# Side-chain changes in a nanobody modelled against acylphosphatase

The target is acylphosphatase, a small enzyme that hydrolyses acyl phosphates. The site spans a helical face and the neighbouring strand region, and presents charged, aromatic and aliphatic side chains along with exposed backbone. Every structure and binding outcome described here is computed rather than measured.

Target sequence: MIKQIKIKVYGQVQMVMFRDSVRRQAKKLGLTGWVKNEPDDTVQIFAEGDEEGLKELVKWCYNGPVLARVDKIDVEWGEATGKFDKFKIE

Starting nanobody sequence: EVQLVESGGGVVQPGGSLRLSCVASRIIVSETYMAWYRQTPGNQRDWLATIWIDGRLNYADSVKGRFTVSRDNAKNTVYLQMNSLRPEDTALYYCRDQLLGYWGQGTLVTVSS

Co-folded model of the target and the binder:
């Protein structure tokens, strides 16, 4: 089932290659959308694709890249818009 | 449909202890990220602790050392052991599946003399 997820990642997660790593994982999982750094020091992810692929992306985010420390993650599930054809860093 | 049912709330004096339970159905607690939150009136829900799929535990600074999360996979249940309770711990306590985003209904904890 094609779904949408918003993922907000808290911790020491900026300046540690998090966004590039998310893009690589999203591409591997066939997901579209974007990832960006937010002014509150979090990483925000907006992803669409197969529900199981989106769950795997969340699980990956809990560990993150080697230099990151992930403290918590908030998720919000929704219906896919179909507006994205790739996964971008914003 | 996923259901999370918290229990174990009640009234306790400062310095006391309570153990909260969260029984899950239609999900397996060892296959997701289970968390505890609390909420006071007029405020957003505050994250307290998460137990990860691999058993790792992470706590908010405000409860570290006083609260302990555990998981009983045979009962599909997550616990929050709350020790050294203070009046500021008075809140509605929720468990949450942080992979799928489901919330429980909450259980009320009141710390009062």

Residues are numbered sequentially along each chain, not by an antibody scheme. The target's helical face includes K55, V58, K59, Y62 and N63, and its strand region runs from V70 to W77. In the starting model, the binder's CDR1 and CDR2 mainly meet the helix, its framework meets the strand, and CDR3 reaches both. Each mutant is made from and compared with the reference, the best design up to that point. All changes are in the binder.

## Y33F/G101Q

Applied to the starting binder, Y33F/G101Q is predicted to be strongly detrimental to binding. In the reference, Y33 of CDR1 rests against target K59 and Y62, while G101 of CDR3 grazes target V75. The mutant cannot be placed reliably, so the lost hydroxyl and the added polar bulk cannot be judged separately. The starting design remains the reference.

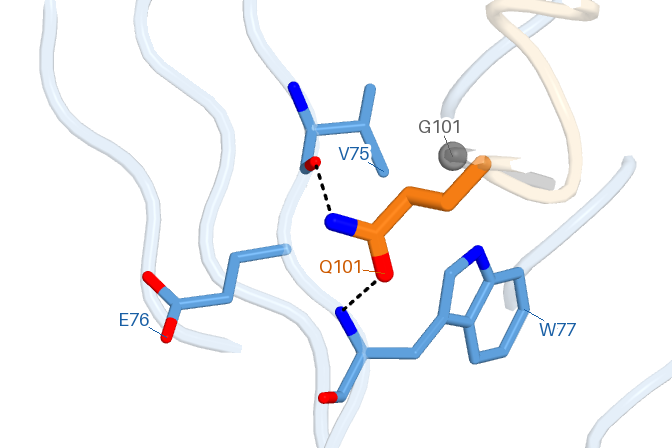
G101Q near target V75, E76 and W77, with the old side chain in gray, the new one in orange and target residues in blue. Each close-up shows one of several predicted models, with close polar atoms joined by dashes; the text follows the consensus of the predictions, so the two can differ.

## W52R/L100M

With W52R/L100M, predicted binding goes up. In CDR2, W52 lies against target Y62; arginine keeps that contact and adds hydrogen bonds to the backbone of target Y62 and V70, as suits a long side chain tipped with donors. In CDR3, M100 retains leucine's contact with target K55 and also reaches target W77. Binder W47 and N58 settle against target D71, although N58 loses its backbone hydrogen bond there. Either change could drive the gain, and both are carried forward.

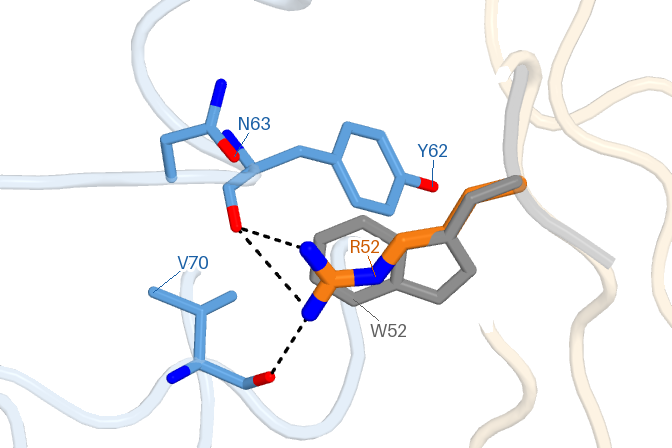
W52R beside target Y62, N63 and V70.

## Y33F

Due to Y33F, the modelled interaction is undermined. Phenylalanine lies against target K59 and Y62 just as tyrosine does, so the contacts do not explain the decline. The change stands alone here, which suggests that the hydroxyl is useful. Y33 is retained.

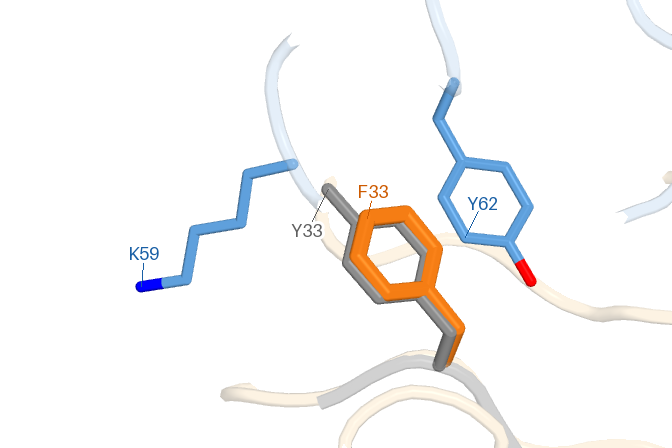
Y33F beside target K59 and Y62.

## R56S/Q98M

With R56S/Q98M, the binder likely ranks alongside the reference. In CDR2, serine loses the hydrogen bond from R56 to target N63 and finds no stable partner. In CDR3, methionine exchanges the bond from Q98 to the target I73 backbone for glancing contacts with target V58, Y62 and I73 to V75. Both changes may matter little, or their effects may cancel. Neither is kept.

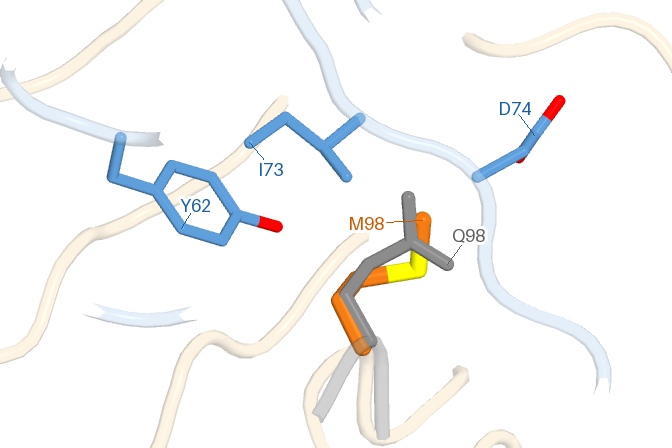
Q98M near target Y62, I73 and D74.

## Q98N

Applied to the reference, Q98N is predicted to be beneficial for binding. The shorter amide loses the hydrogen bond to the target I73 backbone and only brushes target Y62, I73 and V75. The contact of binder W47 with target D71 and the salt bridge from binder R96 to target D74 also disappear. These losses do not explain the gain, although a smaller amide may fit more easily between helix and strand. N98 joins the reference.

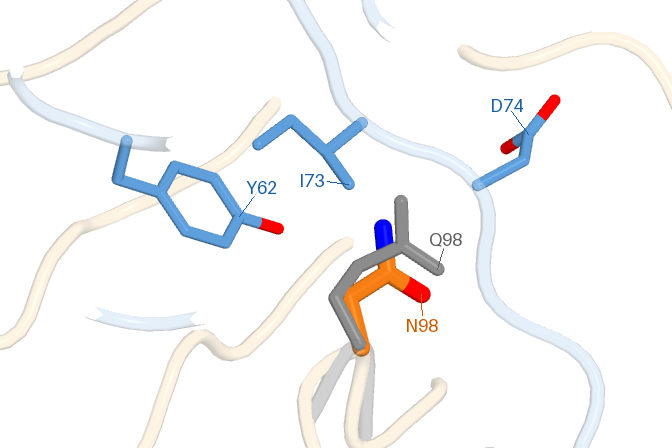
Q98N near target Y62, I73 and D74.

## R52L/M100H

If R52L/M100H is introduced, predicted binding falls sharply. Leucine still touches target Y62, but its hydrocarbon side chain cannot replace arginine's bonds to the target backbone. Histidine keeps the contact with target K55 and loses target W77. Binder N58 trades its packing against target D71 for a backbone hydrogen bond. The losses at both changed positions probably contribute, and the reference stands.

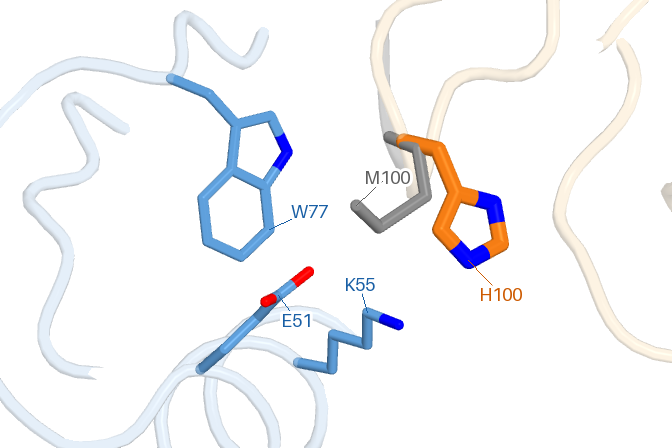
M100H near target E51, K55 and W77.

## Y33K

Due to Y33K, the modelled interaction is severely undermined, and no dependable binding arrangement emerges. Lysine removes the ring that lies against target K59 and Y62 and would bring a positive charge close to that target lysine. Lost packing and repulsion are both plausible causes. The change is discarded.

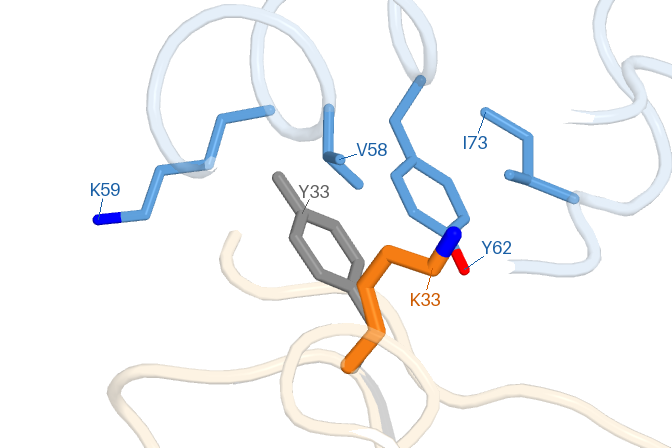
Y33K, with the mutant laid onto the earlier design's pose, near target V58, K59, Y62 and I73.

## Y33E/R52K

With Y33E/R52K, the binder likely ranks far below the reference, and its position on the target is uncertain. Glutamate could in principle pair with target K59, but lacks tyrosine's broad face for target Y62. Lysine keeps the charge of R52 without the branched group that bonds to the target backbone. Complementary or conserved charge appears insufficient in this pair, which is not kept.

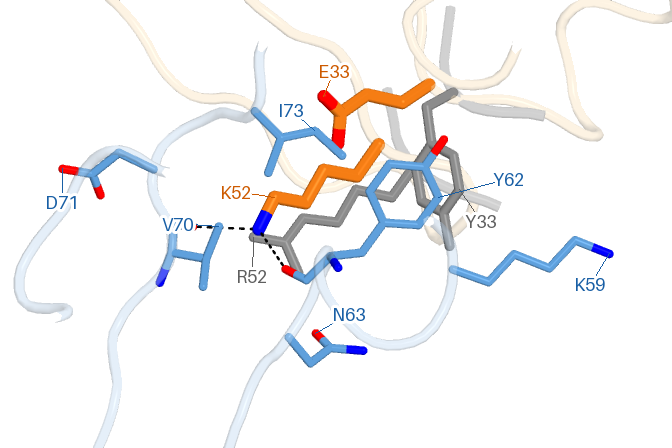
R52K and Y33E with target K59, Y62, N63, V70, D71 and I73.

## R96K/G101I

Applied to the reference, R96K/G101I is predicted to be beneficial for binding. In CDR3, K96 gives up arginine's hydrogen bond to the target V75 backbone and has no lasting target contact. I101 sets a hydrophobic side chain against V75, which glycine only skims, and binder N98 gains a hydrogen bond to target Y62. The new packing is a plausible source of the gain, though the changes are not separated. Both enter the reference.

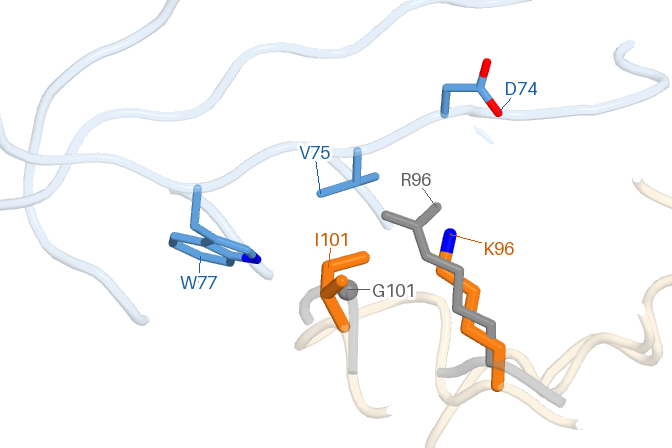
G101I and R96K beside target D74, V75 and W77.

## N58L/M100L

If N58L/M100L is introduced, predicted binding drops steeply, with no trustworthy model of the complex. In the reference, N58 of CDR2 sits against target D71, and M100 spans target K55 and W77. Leucine at 58 would put a nonpolar group beside an acid, while leucine at 100 has less reach than methionine. Either may contribute, and neither is adopted.

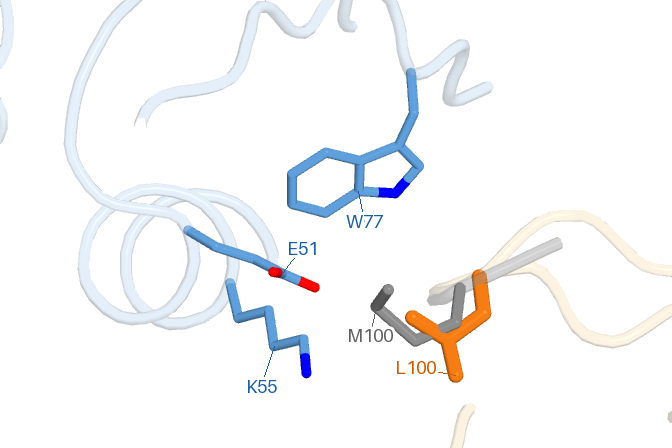
M100L near target E51, K55 and W77.

## Y33I/M100L

Due to Y33I/M100L, the modelled interaction is greatly weakened. I33 touches target Y62 but no longer K59, and L100 touches target K55 but no longer W77. Each branched replacement seems too short to bridge the residues that its predecessor covers. The reference is unchanged.

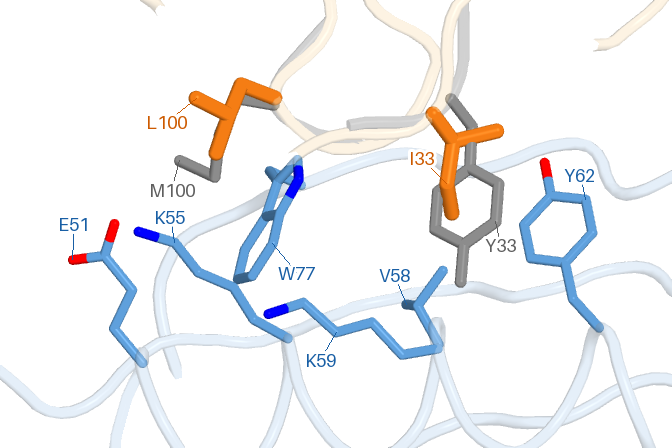
M100L and Y33I with target E51, K55, V58, K59, Y62 and W77.

## M100L/I101G

With M100L/I101G, the binder likely ranks far below the reference. L100 again misses target W77, and glycine leaves only faint contact with target V75 and W77. Binder Y37 gains a hydrogen bond to target D74 and binder L99 reaches target K59, while binder N58 leaves target D71. The additions apparently cannot offset the thinner hydrophobic cover on the strand. M100 and I101 stay.

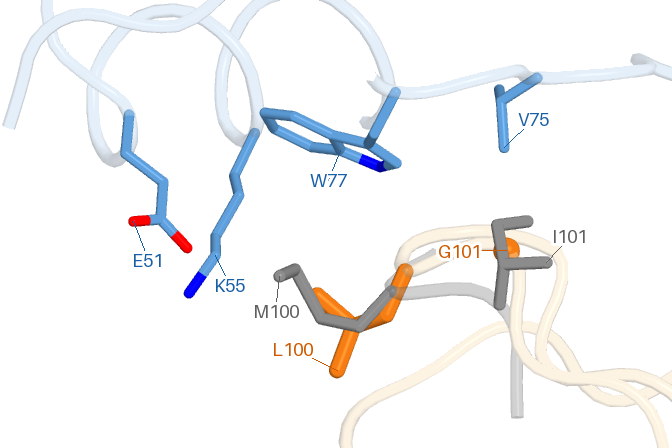
M100L and I101G with target E51, K55, V75 and W77.

## R56L/L99F

Applied to the reference, R56L/L99F is predicted to be highly detrimental to binding, and the mutant has no well-defined placement. Leucine cannot form the hydrogen bond from R56 to target N63. L99 of CDR3 nestles against target K55 and V58 while its backbone bonds to target W77, an arrangement that a larger ring might disrupt. The cause is unresolved, and both changes are dropped.

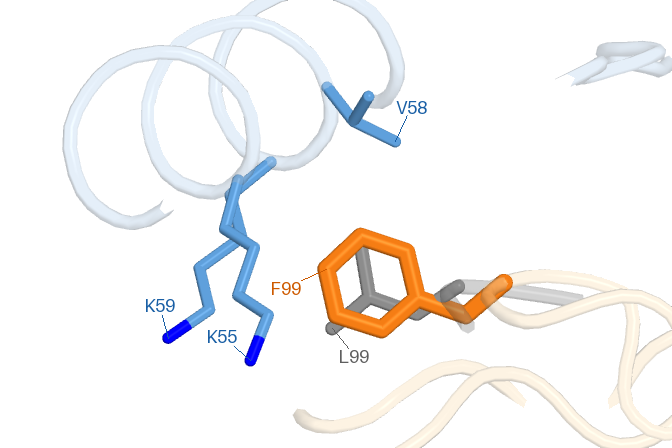
L99F beside target K55, V58 and K59.

## Y33F/M100L

If Y33F/M100L is introduced, predicted binding goes down. F33 preserves the contacts with target K59 and Y62, while L100 keeps target K55 and loses W77. The decline is milder than for Y33I/M100L, suggesting that an aromatic ring at 33 matters. It also suggests that M100L alone does not account for the larger losses in other pairs. The reference is retained.

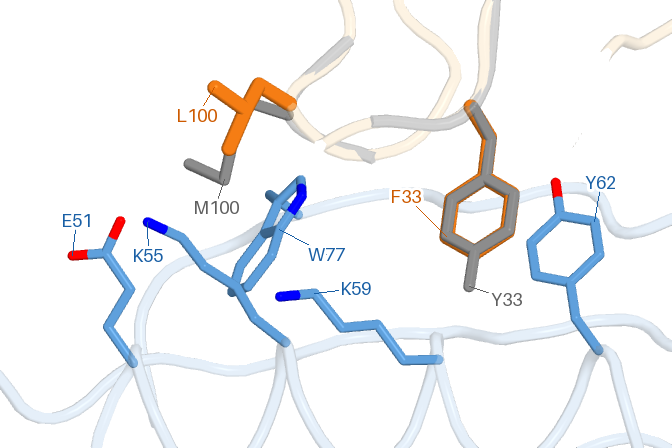
Y33F and M100L with target E51, K55, K59, Y62 and W77.

## I53L/R56S

Due to I53L/R56S, the modelled interaction is badly undermined. In CDR2, L53 contacts target K59 as isoleucine does, and S56 loses the hydrogen bond to target N63. Because R56S is tolerated alongside Q98M in an earlier reference, that bond is not a sufficient explanation. Branching at 53 or the altered context may matter, but the contacts do not settle this. Neither change is kept.

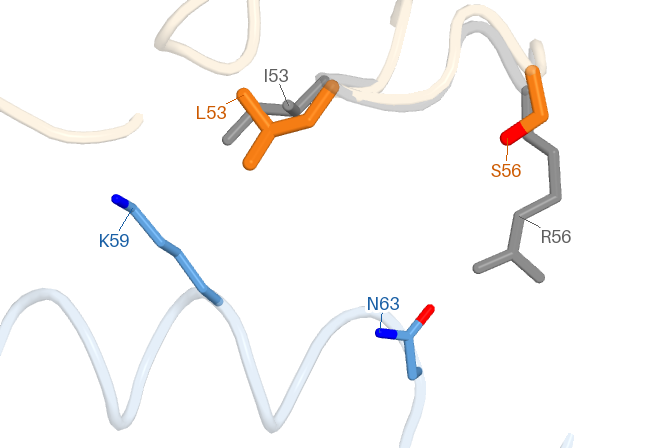
I53L and R56S beside target K59 and N63.

## Y33V/R52Q

With Y33V/R52Q, the binder likely ranks far below the reference, with no convincing fit to the target. Valine offers much less surface than tyrosine to target K59 and Y62. Glutamine can donate hydrogen bonds, but may be too short to reach the backbone of target Y62 and V70 as arginine does. The pair is set aside.

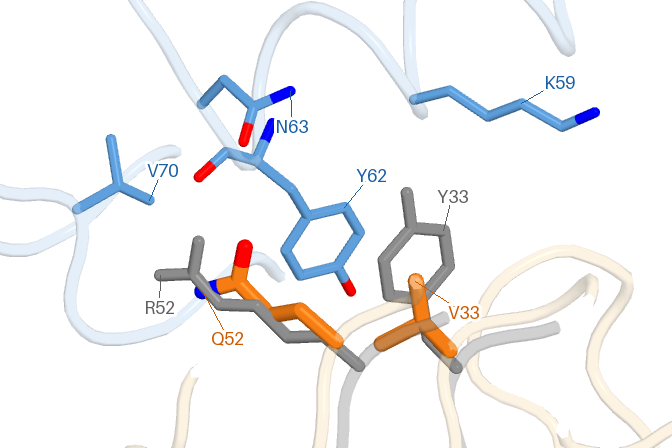
R52Q and Y33V with target K59, Y62, N63 and V70.

## Y33R/N58F

Applied to the reference, Y33R/N58F is predicted to be very detrimental to binding, and the complex cannot be modelled reliably. Arginine would replace the ring against target K59 and Y62 with a positive group, while phenylalanine would put a bulky nonpolar ring where N58 meets target D71. Both are plausible mismatches, and neither is carried forward.

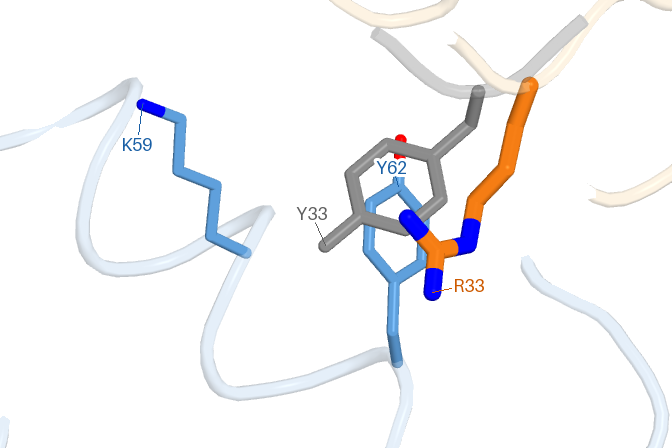
Y33R beside target K59 and Y62.

## Final design and target preferences

The best design carries W52R/R96K/Q98N/L100M/G101I. It is predicted to bind far better than the starting nanobody, with a confidently modelled interface.

Final sequence: EVQLVESGGGVVQPGGSLRLSCVASRIIVSETYMAWYRQTPGNQRDWLATIRIDGRLNYADSVKGRFTVSRDNAKNTVYLQMNSLRPEDTALYYCKDNLMIYWGQGTLVTVSS

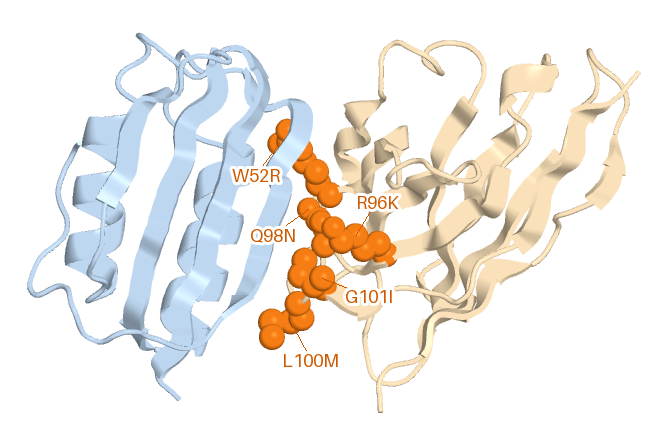
The whole final complex, with the target in pale blue, the binder in pale orange and side chains that differ from the start as orange spheres.

Along the target helix, the predictions favor tyrosine at binder position 33, against target K59 and Y62, and arginine at 52, reaching the backbone of target Y62 and V70. Binder I53 adds packing against target K59, and binder R56 bonds to target N63, though the need for that bond is uncertain.

Between helix and strand, they favor a short amide at binder position 98, which in the final model bonds to target Y62 and the I73 backbone. Hydrophobic binder residues follow: L99 against target K55 and V58 with a backbone bond to W77, flexible M100 across target K55 and W77, and I101 against target V75. Binder W47 and N58 rest against target K72 and D71, respectively, whereas a salt bridge to target D74 appears dispensable.

The predictions argue most clearly against replacing binder Y33, especially with charged or aliphatic residues. On the weaker evidence of paired changes, they also disfavor shorter side chains at 52, leucine at 53, nonpolar residues at 58, an aromatic ring at 99, and residues at 100 and 101 that give up packing against target W77 and V75.